Shaping a nanobody against toxin CcdB

A lysine in a proline-rich loop is the landmark of this site on CcdB, a toxin from Enterobacterales. The site also takes in a leucine and a valine from a helix, and strand residues that include a phenylalanine and an arginine. All structures and binding effects here are model predictions, and experiments might show something different.

Target sequence: MEQYAVYENKGGGKAAYPFLLNIQHPLVEGISPTVMVPLVPLVKLTAFPPKKLCPLLRVEHQFCVAMTHMLGGVHSCEVGERVSRLDGEIYDVKNAFDFLLNGI

Starting nanobody: ELQLVESGGGLVQAGGSLTVSCAASGFTISNYIMGWSRQAPGKERELVAYIYGDVPYVYEDTVKGRFTISRDNAKNTLYLQMNSLKPEDTAMYYCARMGDGDTYEYYWGQGTQVTVSG

Structure prediction before any mutation:
Amino acid sequence: MEQYAVYENKGGGKAAYPFLLNIQHPLVEGISPTVMVPLVPLVKLTAFPPKKLCPLLRVEHQFCVAMTHMLGGVHSCEVGERVSRLDGEIYDVKNAFDFLLNGI
Amino acid sequence: ELQLVESGGGLVQAGGSLTVSCAASGFTISNYIMGWSRQAPGKERELVAYIYGDVPYVYEDTVKGRFTISRDNAKNTLYLQMNSLKPEDTAMYYCARMGDGDTYEYYWGQGTQVTVSG
């Protein structure tokens, strides 16, 4: 799996979280489960999480909110096809992790 | 002062078409995620379409193929073209702008009523 790429969720919770963002660095590739962030489509967002913690990502033809604080281990059998790669949003994701872990 | 003013709502027969408009002031709409939400009687408000930059999105579960969102940057105005209207489309339609605050809150207009008879 590619770091900062978005994949389909084939596992539990796919109705609420249809996409997964891979945040695992290539140097730790091959460790399973893989650490991923679930994404909520913007149209389905029912709570208003902090933008700094939960950045907005473009996924194909829609926007999703990355629920950074809900990161978790995902087994490869629960990960589907790659649907997009982040570009400019990578900075927002890194900032979200800095905020989550370090309060900065 | 930031304002969103919806217009163009009304009564229309099933199968008909209607365009609702949102005139924005106090900000430039092309710099924001702009959208249309609706709230039908007894239902929760649902976002039906949004646009950011040149990328429109219409939520496919209920209205795909019938609704088109667009924007006129020169007039600072957002549009929702609604075709093949059904009684289920009866709702108060709200123009929305994604807020600048710390969360994904929207600034809303007062709404415009769309009523589909038949």

Numbering runs sequentially along each chain, with no antibody scheme. The binder's CDR3 lies along the loop carrying that lysine, target K51, while its CDR2 covers target L42, V43, R58 and F63. Each variant is built from, and compared with, the best design so far, called the incumbent.

1. Status of Y52V with Y104V: predicted affinity is greatly diminished versus the incumbent. Binder Y52, in CDR2, rests against target F63. Binder Y104, in CDR3, sits among target L45, P49, K51, L56 and V65 and hydrogen-bonds to the backbone of C54 and L56. Valine has neither the reach nor the hydroxyl of tyrosine, and the variant cannot be placed reliably on the target. Either swap could be responsible.

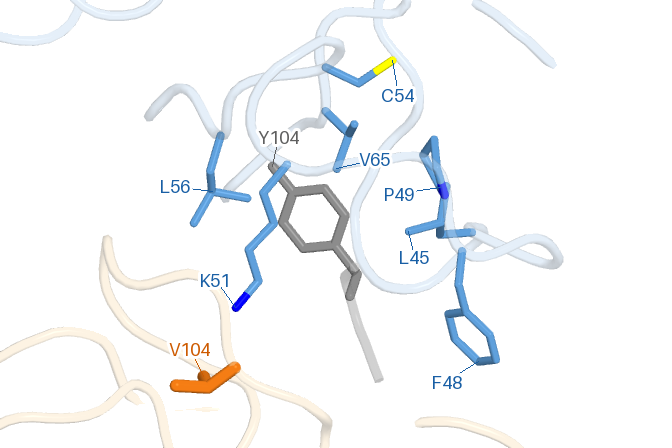
Y104V laid onto the earlier pose, with the old side chain gray, the new one orange, and target residues including L45, C54 and L56 blue. Here and below, any dashes link polar atoms that lie close in one sampled model; the description keeps to bonds found in a majority of the models.

2. Note that Y104A is expected to weaken the complex severely. Alanine removes the ring and hydroxyl that engage the target's loop and strands, and no dependable binding mode emerges. Because this swap stands alone, it marks binder Y104 as a likely anchor.

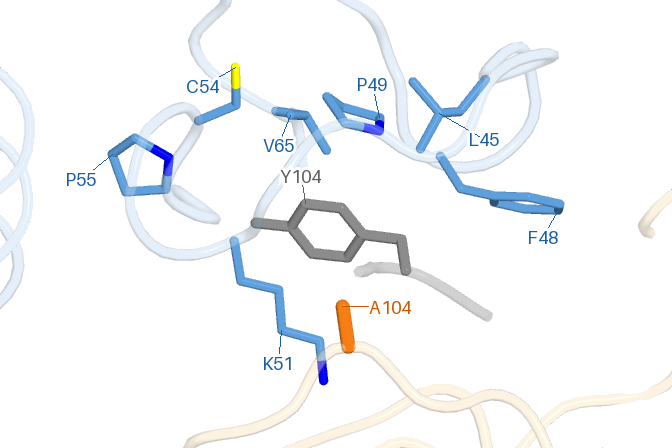
Y104A laid onto the earlier pose, with target residues including L45, P49, K51 and V65.

3. Our model suggests that G101S hinders recognition of the target. This CDR3 glycine only grazes target K51, yet with serine the binder's placement becomes uncertain. So light a contact does not explain the loss; perhaps the loop needs backbone angles that glycine adopts most easily.

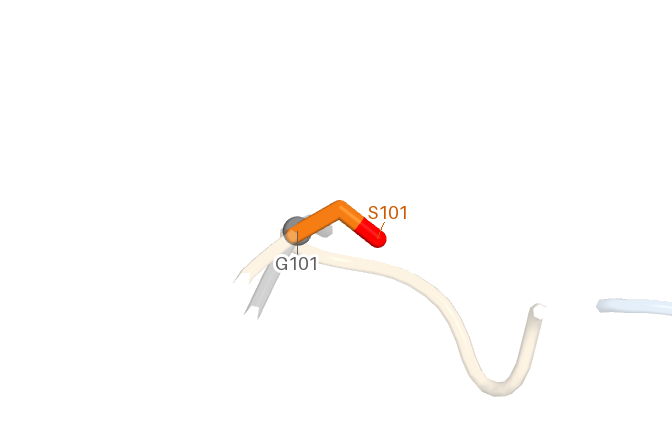
G101S, with no target residue near enough to draw.

4. If Y104F were made, binding would probably be badly compromised. Phenylalanine keeps the ring and drops only the hydroxyl, but the model again finds no convincing arrangement. The inference is that the hydrogen bonds to the backbone of target C54 and L56 matter greatly, which also fits valine and alanine, since neither side chain can make them.

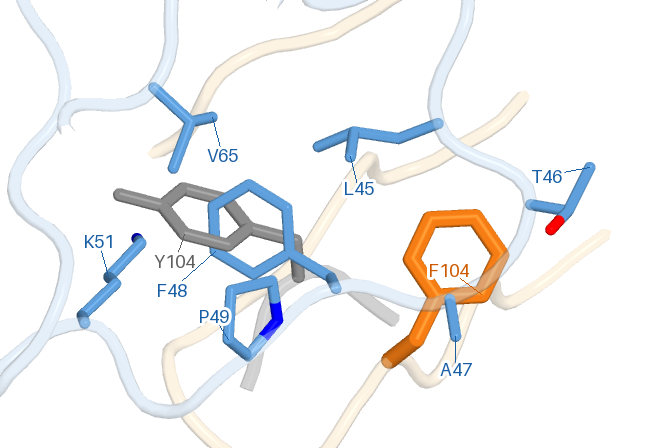
Y104F, with target residues including L45, F48, P49 and V65.

5. In the variant with I33A and T103S, predicted recognition is much poorer. Binder I33, in CDR1, brushes target L42 and L56, while T103, in CDR3, leans on target F48 and P49. Both swaps trim nonpolar surface, but the resulting complex is too uncertain to interpret and their effects cannot be separated.

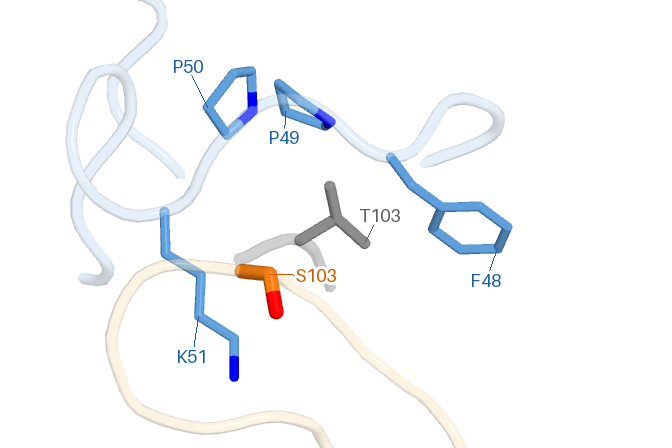
T103S laid onto the earlier pose, beside target F48, P49, P50 and K51.

6. Status of P56S: predicted affinity is improved over the incumbent. This CDR2 proline has no lasting contact with the target, and serine merely skims target H61. The notable change is nearby, where binder D54 gains a salt bridge to target R58. Releasing proline's backbone constraint may let the loop bring those charges together. P56S is carried forward.

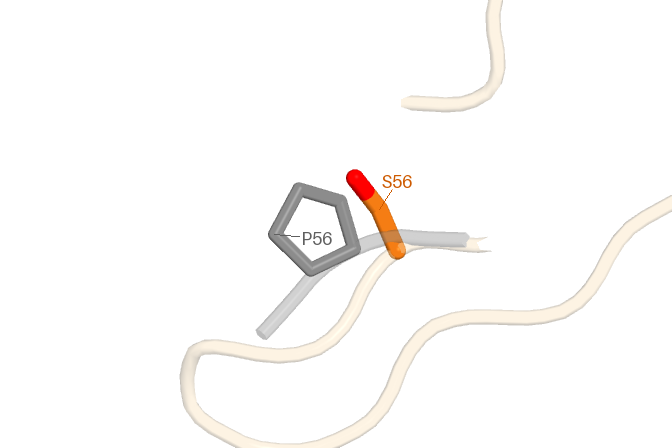
P56S, with no target residue within drawing distance.

7. Note that S56T with G99S is expected to weaken the complex sharply. Threonine skims target H61 just as serine does, but CDR3 position 99 loses its backbone hydrogen bond to target K51. Binder G101 loses its own bond to that lysine, and binder Y59 comes away from target V43 and K44. Both loops are disturbed, and this variant alone cannot assign the cause.

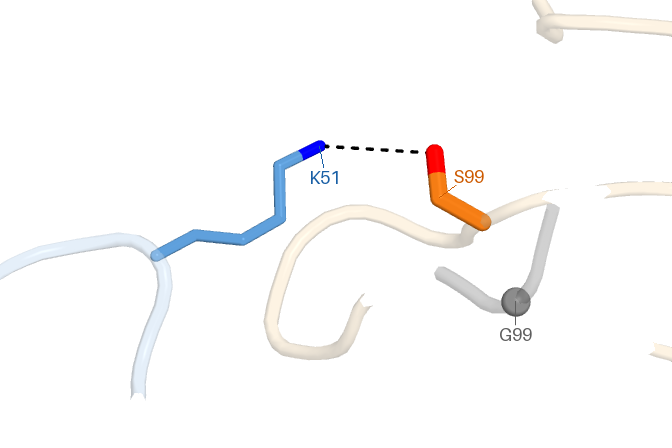
G99S beside target K51.

8. Our model suggests that Y106W enhances recognition of the target. The CDR3 tyrosine hardly reaches target L42, whereas tryptophan settles against it, and binder I33 gives up its own packing there. The larger ring system plausibly covers this leucine better. Y106W joins P56S in the incumbent.

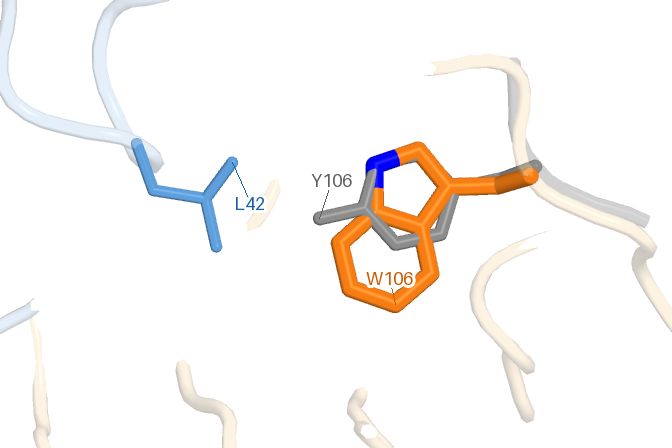
Y106W beside target L42.

9. If Y59F were made, binding would probably be about the same. Either ring at this CDR2 position lies against target V43 and K44, so the hydroxyl appears dispensable here, unlike that of binder Y104. The swap is not adopted.

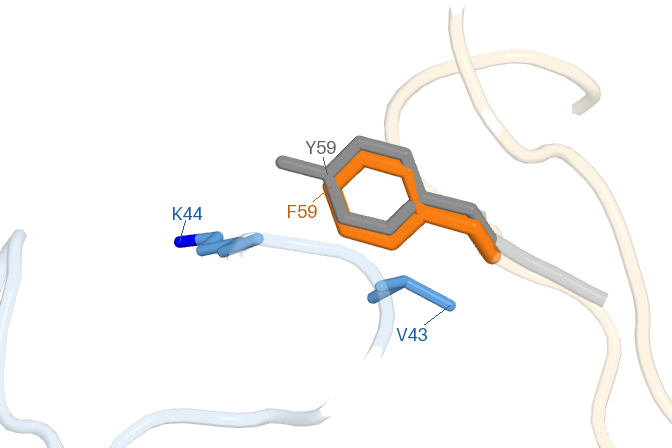
Y59F with target V43 and K44.

10. In the G99S variant, predicted recognition is essentially intact. Serine keeps the hydrogen bond to target K51, which uses the binder's backbone and needs no particular side chain. This points to S56T, or the combination, as the trouble in variant 7, although the incumbent has since gained W106. Glycine stays.

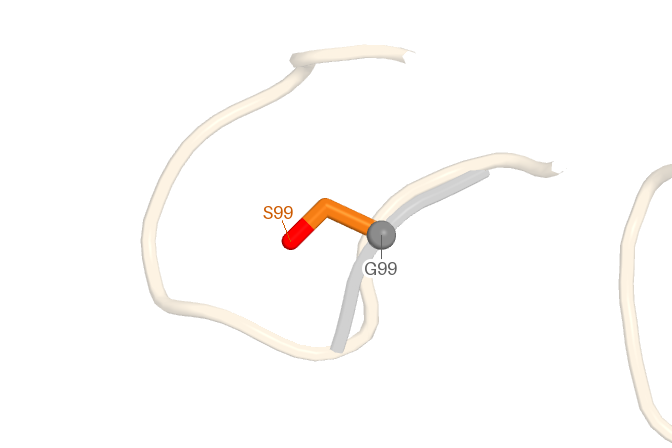
G99S, with no target residue close enough to appear.

11. Status of Y52L with D54N: predicted affinity is diminished versus the incumbent. Leucine still meets target F63, but asparagine reduces the salt bridge with target R58 to a hydrogen bond. Elsewhere, binder I33 regains target L42 and binder Y59 loses target K44. Losing the charge, the aromatic ring or both from CDR2 could account for the decline.

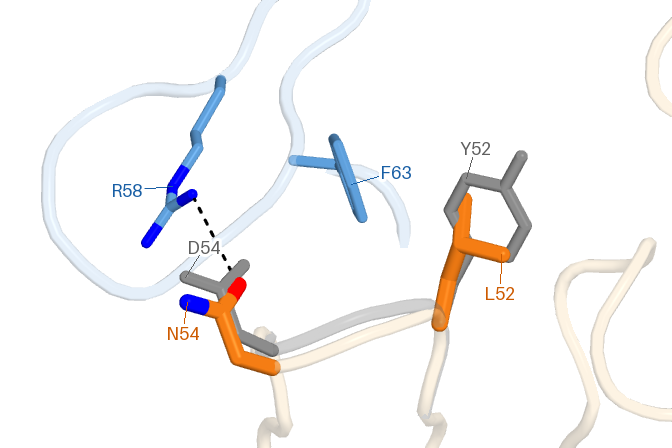
Y52L and D54N with target R58 and F63.

12. Note that V58P with Y59F is expected to strengthen the complex. Neither valine nor proline at this CDR2 position holds a contact with the target, but the neighboring ring moves from target V43 and K44 to H61. Binder framework residue L47 gains packing against target L42, and CDR3 residue M98 against target K51. Since Y59F alone is neutral, proline probably reshapes the backbone, by itself or in concert with phenylalanine. Both swaps are carried forward.

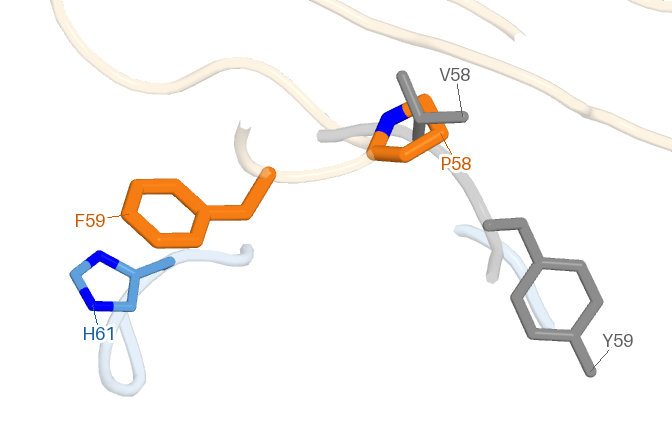
V58P and Y59F near target H61, with the old binder laid onto the new pose.

13. Our model suggests that D100S has little effect on recognition. Aspartate and serine at this CDR3 position both make only glancing contact with target K51. An acid near a lysine need not form a useful salt bridge, and the incumbent stands.

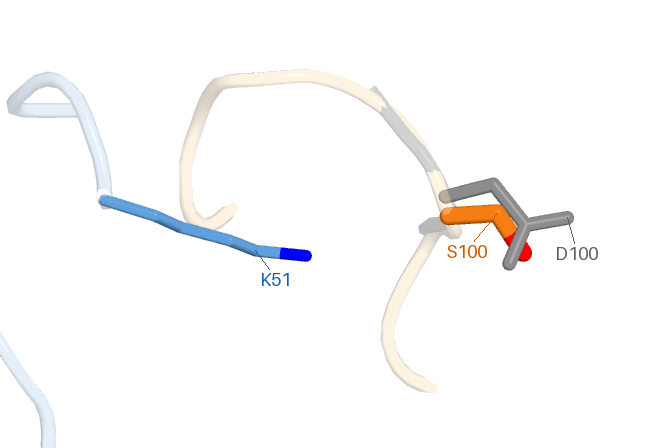
D100S beside target K51.

14. If Y57L and F59Y were made together, binding would probably be compromised. Binder Y57 presses on target V43, whereas leucine only brushes target H61 and Q62, and the restored Y59 finds no steady partner. Binder I33 and P58 pick up target F63 and Q62 respectively, but the contacts that binder L47 and M98 gain in variant 12 disappear. The new packing apparently fails to repay the losses, and either CDR2 swap may contribute.

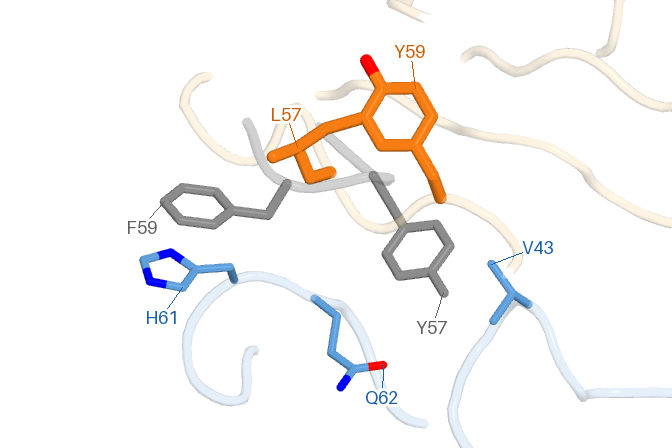
Y57L and F59Y with target V43, H61 and Q62.

15. In the F59W variant, predicted recognition is much the same. Tryptophan keeps the contact with target H61 and extends to Q62. There seems to be room for a larger ring, but added contact is not automatically a benefit, and binder F59 stays.

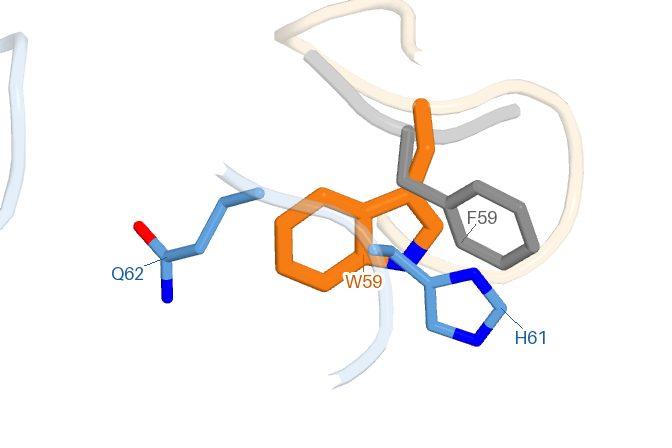
F59W with target H61 and Q62.

16. Status of F59Y with W106F: predicted affinity falls far below the incumbent's. Binder position 59 again lets go of target H61. Binder W106 by now only grazes target L42, and phenylalanine lies against target F48 instead. Binder M98 shifts from target K51 to L42, while binder G99 and G101 lose their backbone hydrogen bonds to the lysine. A rearranged CDR3 is a plausible cause, though neither swap is isolated.

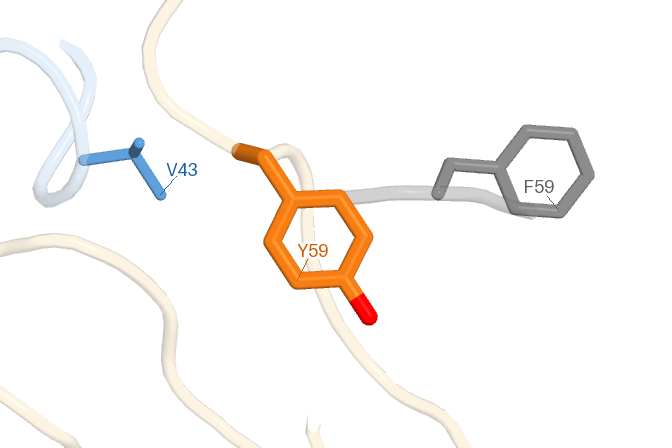
F59Y near target V43, with the old binder laid onto the new pose.

17. Note that D102F is expected to leave the complex about as stable as before. This CDR3 position bonds to target K51 backbone to backbone, and that link survives a very different side chain. The ring adds packing against target P50 and F99 without evident benefit, so the swap is not kept.

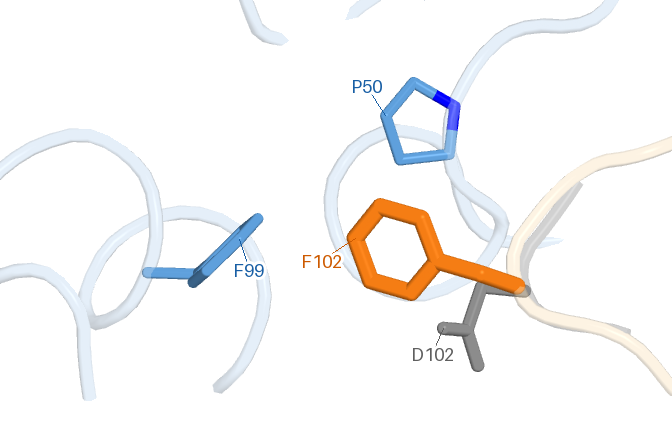
D102F with target P50 and F99.

18. Our model suggests that E105R does not appreciably affect recognition. Glutamate and arginine at this CDR3 position both rest on target F48. Tolerance of a charge reversal implies that the contact uses the side chain's hydrocarbon stem. The incumbent is unchanged.

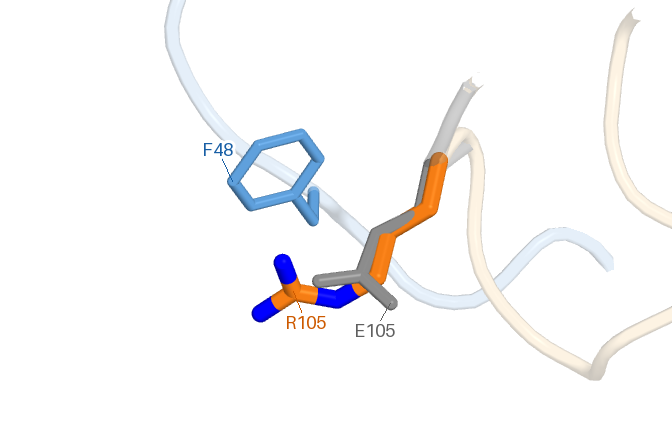
E105R beside target F48.

19. If Y50E were made, binding would probably be severely compromised. Binder Y50, in CDR2, fits against target L42 and F63 and hydrogen-bonds to the F63 backbone. Glutamate trades all this for contact with target V43. Binder M98 replaces L47 against target L42, and the salt bridge from binder D54 to target R58 breaks. A charged group likely suits this nonpolar patch poorly and cannot fill the ring's place.

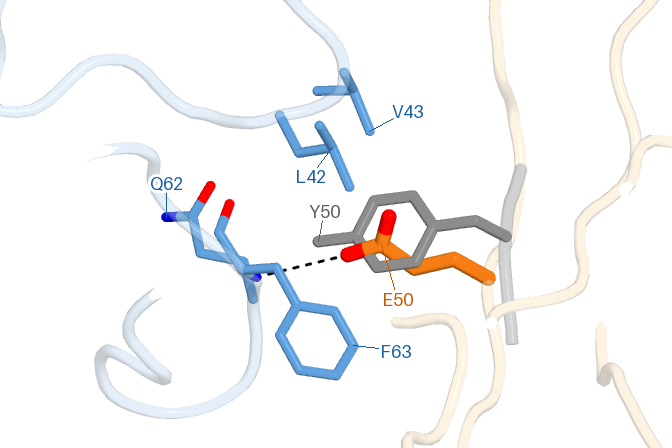
Y50E with target L42, V43, Q62 and F63.

The best design overall is variant 12, which carries P56S, V58P, Y59F and Y106W. It is predicted to bind far better than the starting nanobody, and its interface is modelled with confidence.

Final nanobody: ELQLVESGGGLVQAGGSLTVSCAASGFTISNYIMGWSRQAPGKERELVAYIYGDVSYPFEDTVKGRFTISRDNAKNTLYLQMNSLKPEDTAMYYCARMGDGDTYEWYWGQGTQVTVSG

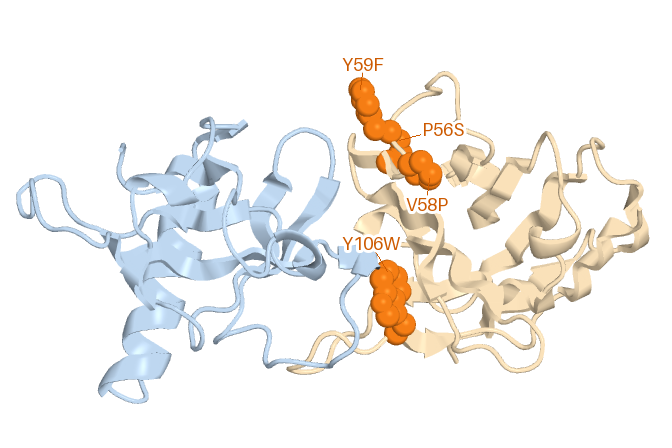
The whole final complex, with the target pale blue, the binder pale orange, and side chains that differ from the start as orange spheres.

What does CcdB want from a binder? In CDR3, the predictions favor tyrosine at 104, with its ring among the target's nonpolar side chains and its hydroxyl at the backbone of target C54 and L56. They favor a loop that offers the backbone of binder positions 99, 101 and 102 to target K51, with glycine at 101 and with M98 and T103 packing alongside. Tryptophan is preferred to tyrosine at 106, although its final contact is light. Side chains at binder positions 100, 102 and 105 tolerate the swaps tried.

In CDR2, the predictions favor tyrosines at 50 and 52 against target F63, an acid at 54 for target R58, tyrosine at 57 on target V43, and phenylalanine or tryptophan at 59 by target H61. The evidence for 52, 54 and 57 comes from paired swaps and is less firm. Serine at 56 and proline at 58 seem to help through backbone shape. The changes to avoid are removing the hydroxyl or ring at binder 104, putting an acid at binder 50, and any combination that pulls the CDR3 backbone away from target K51.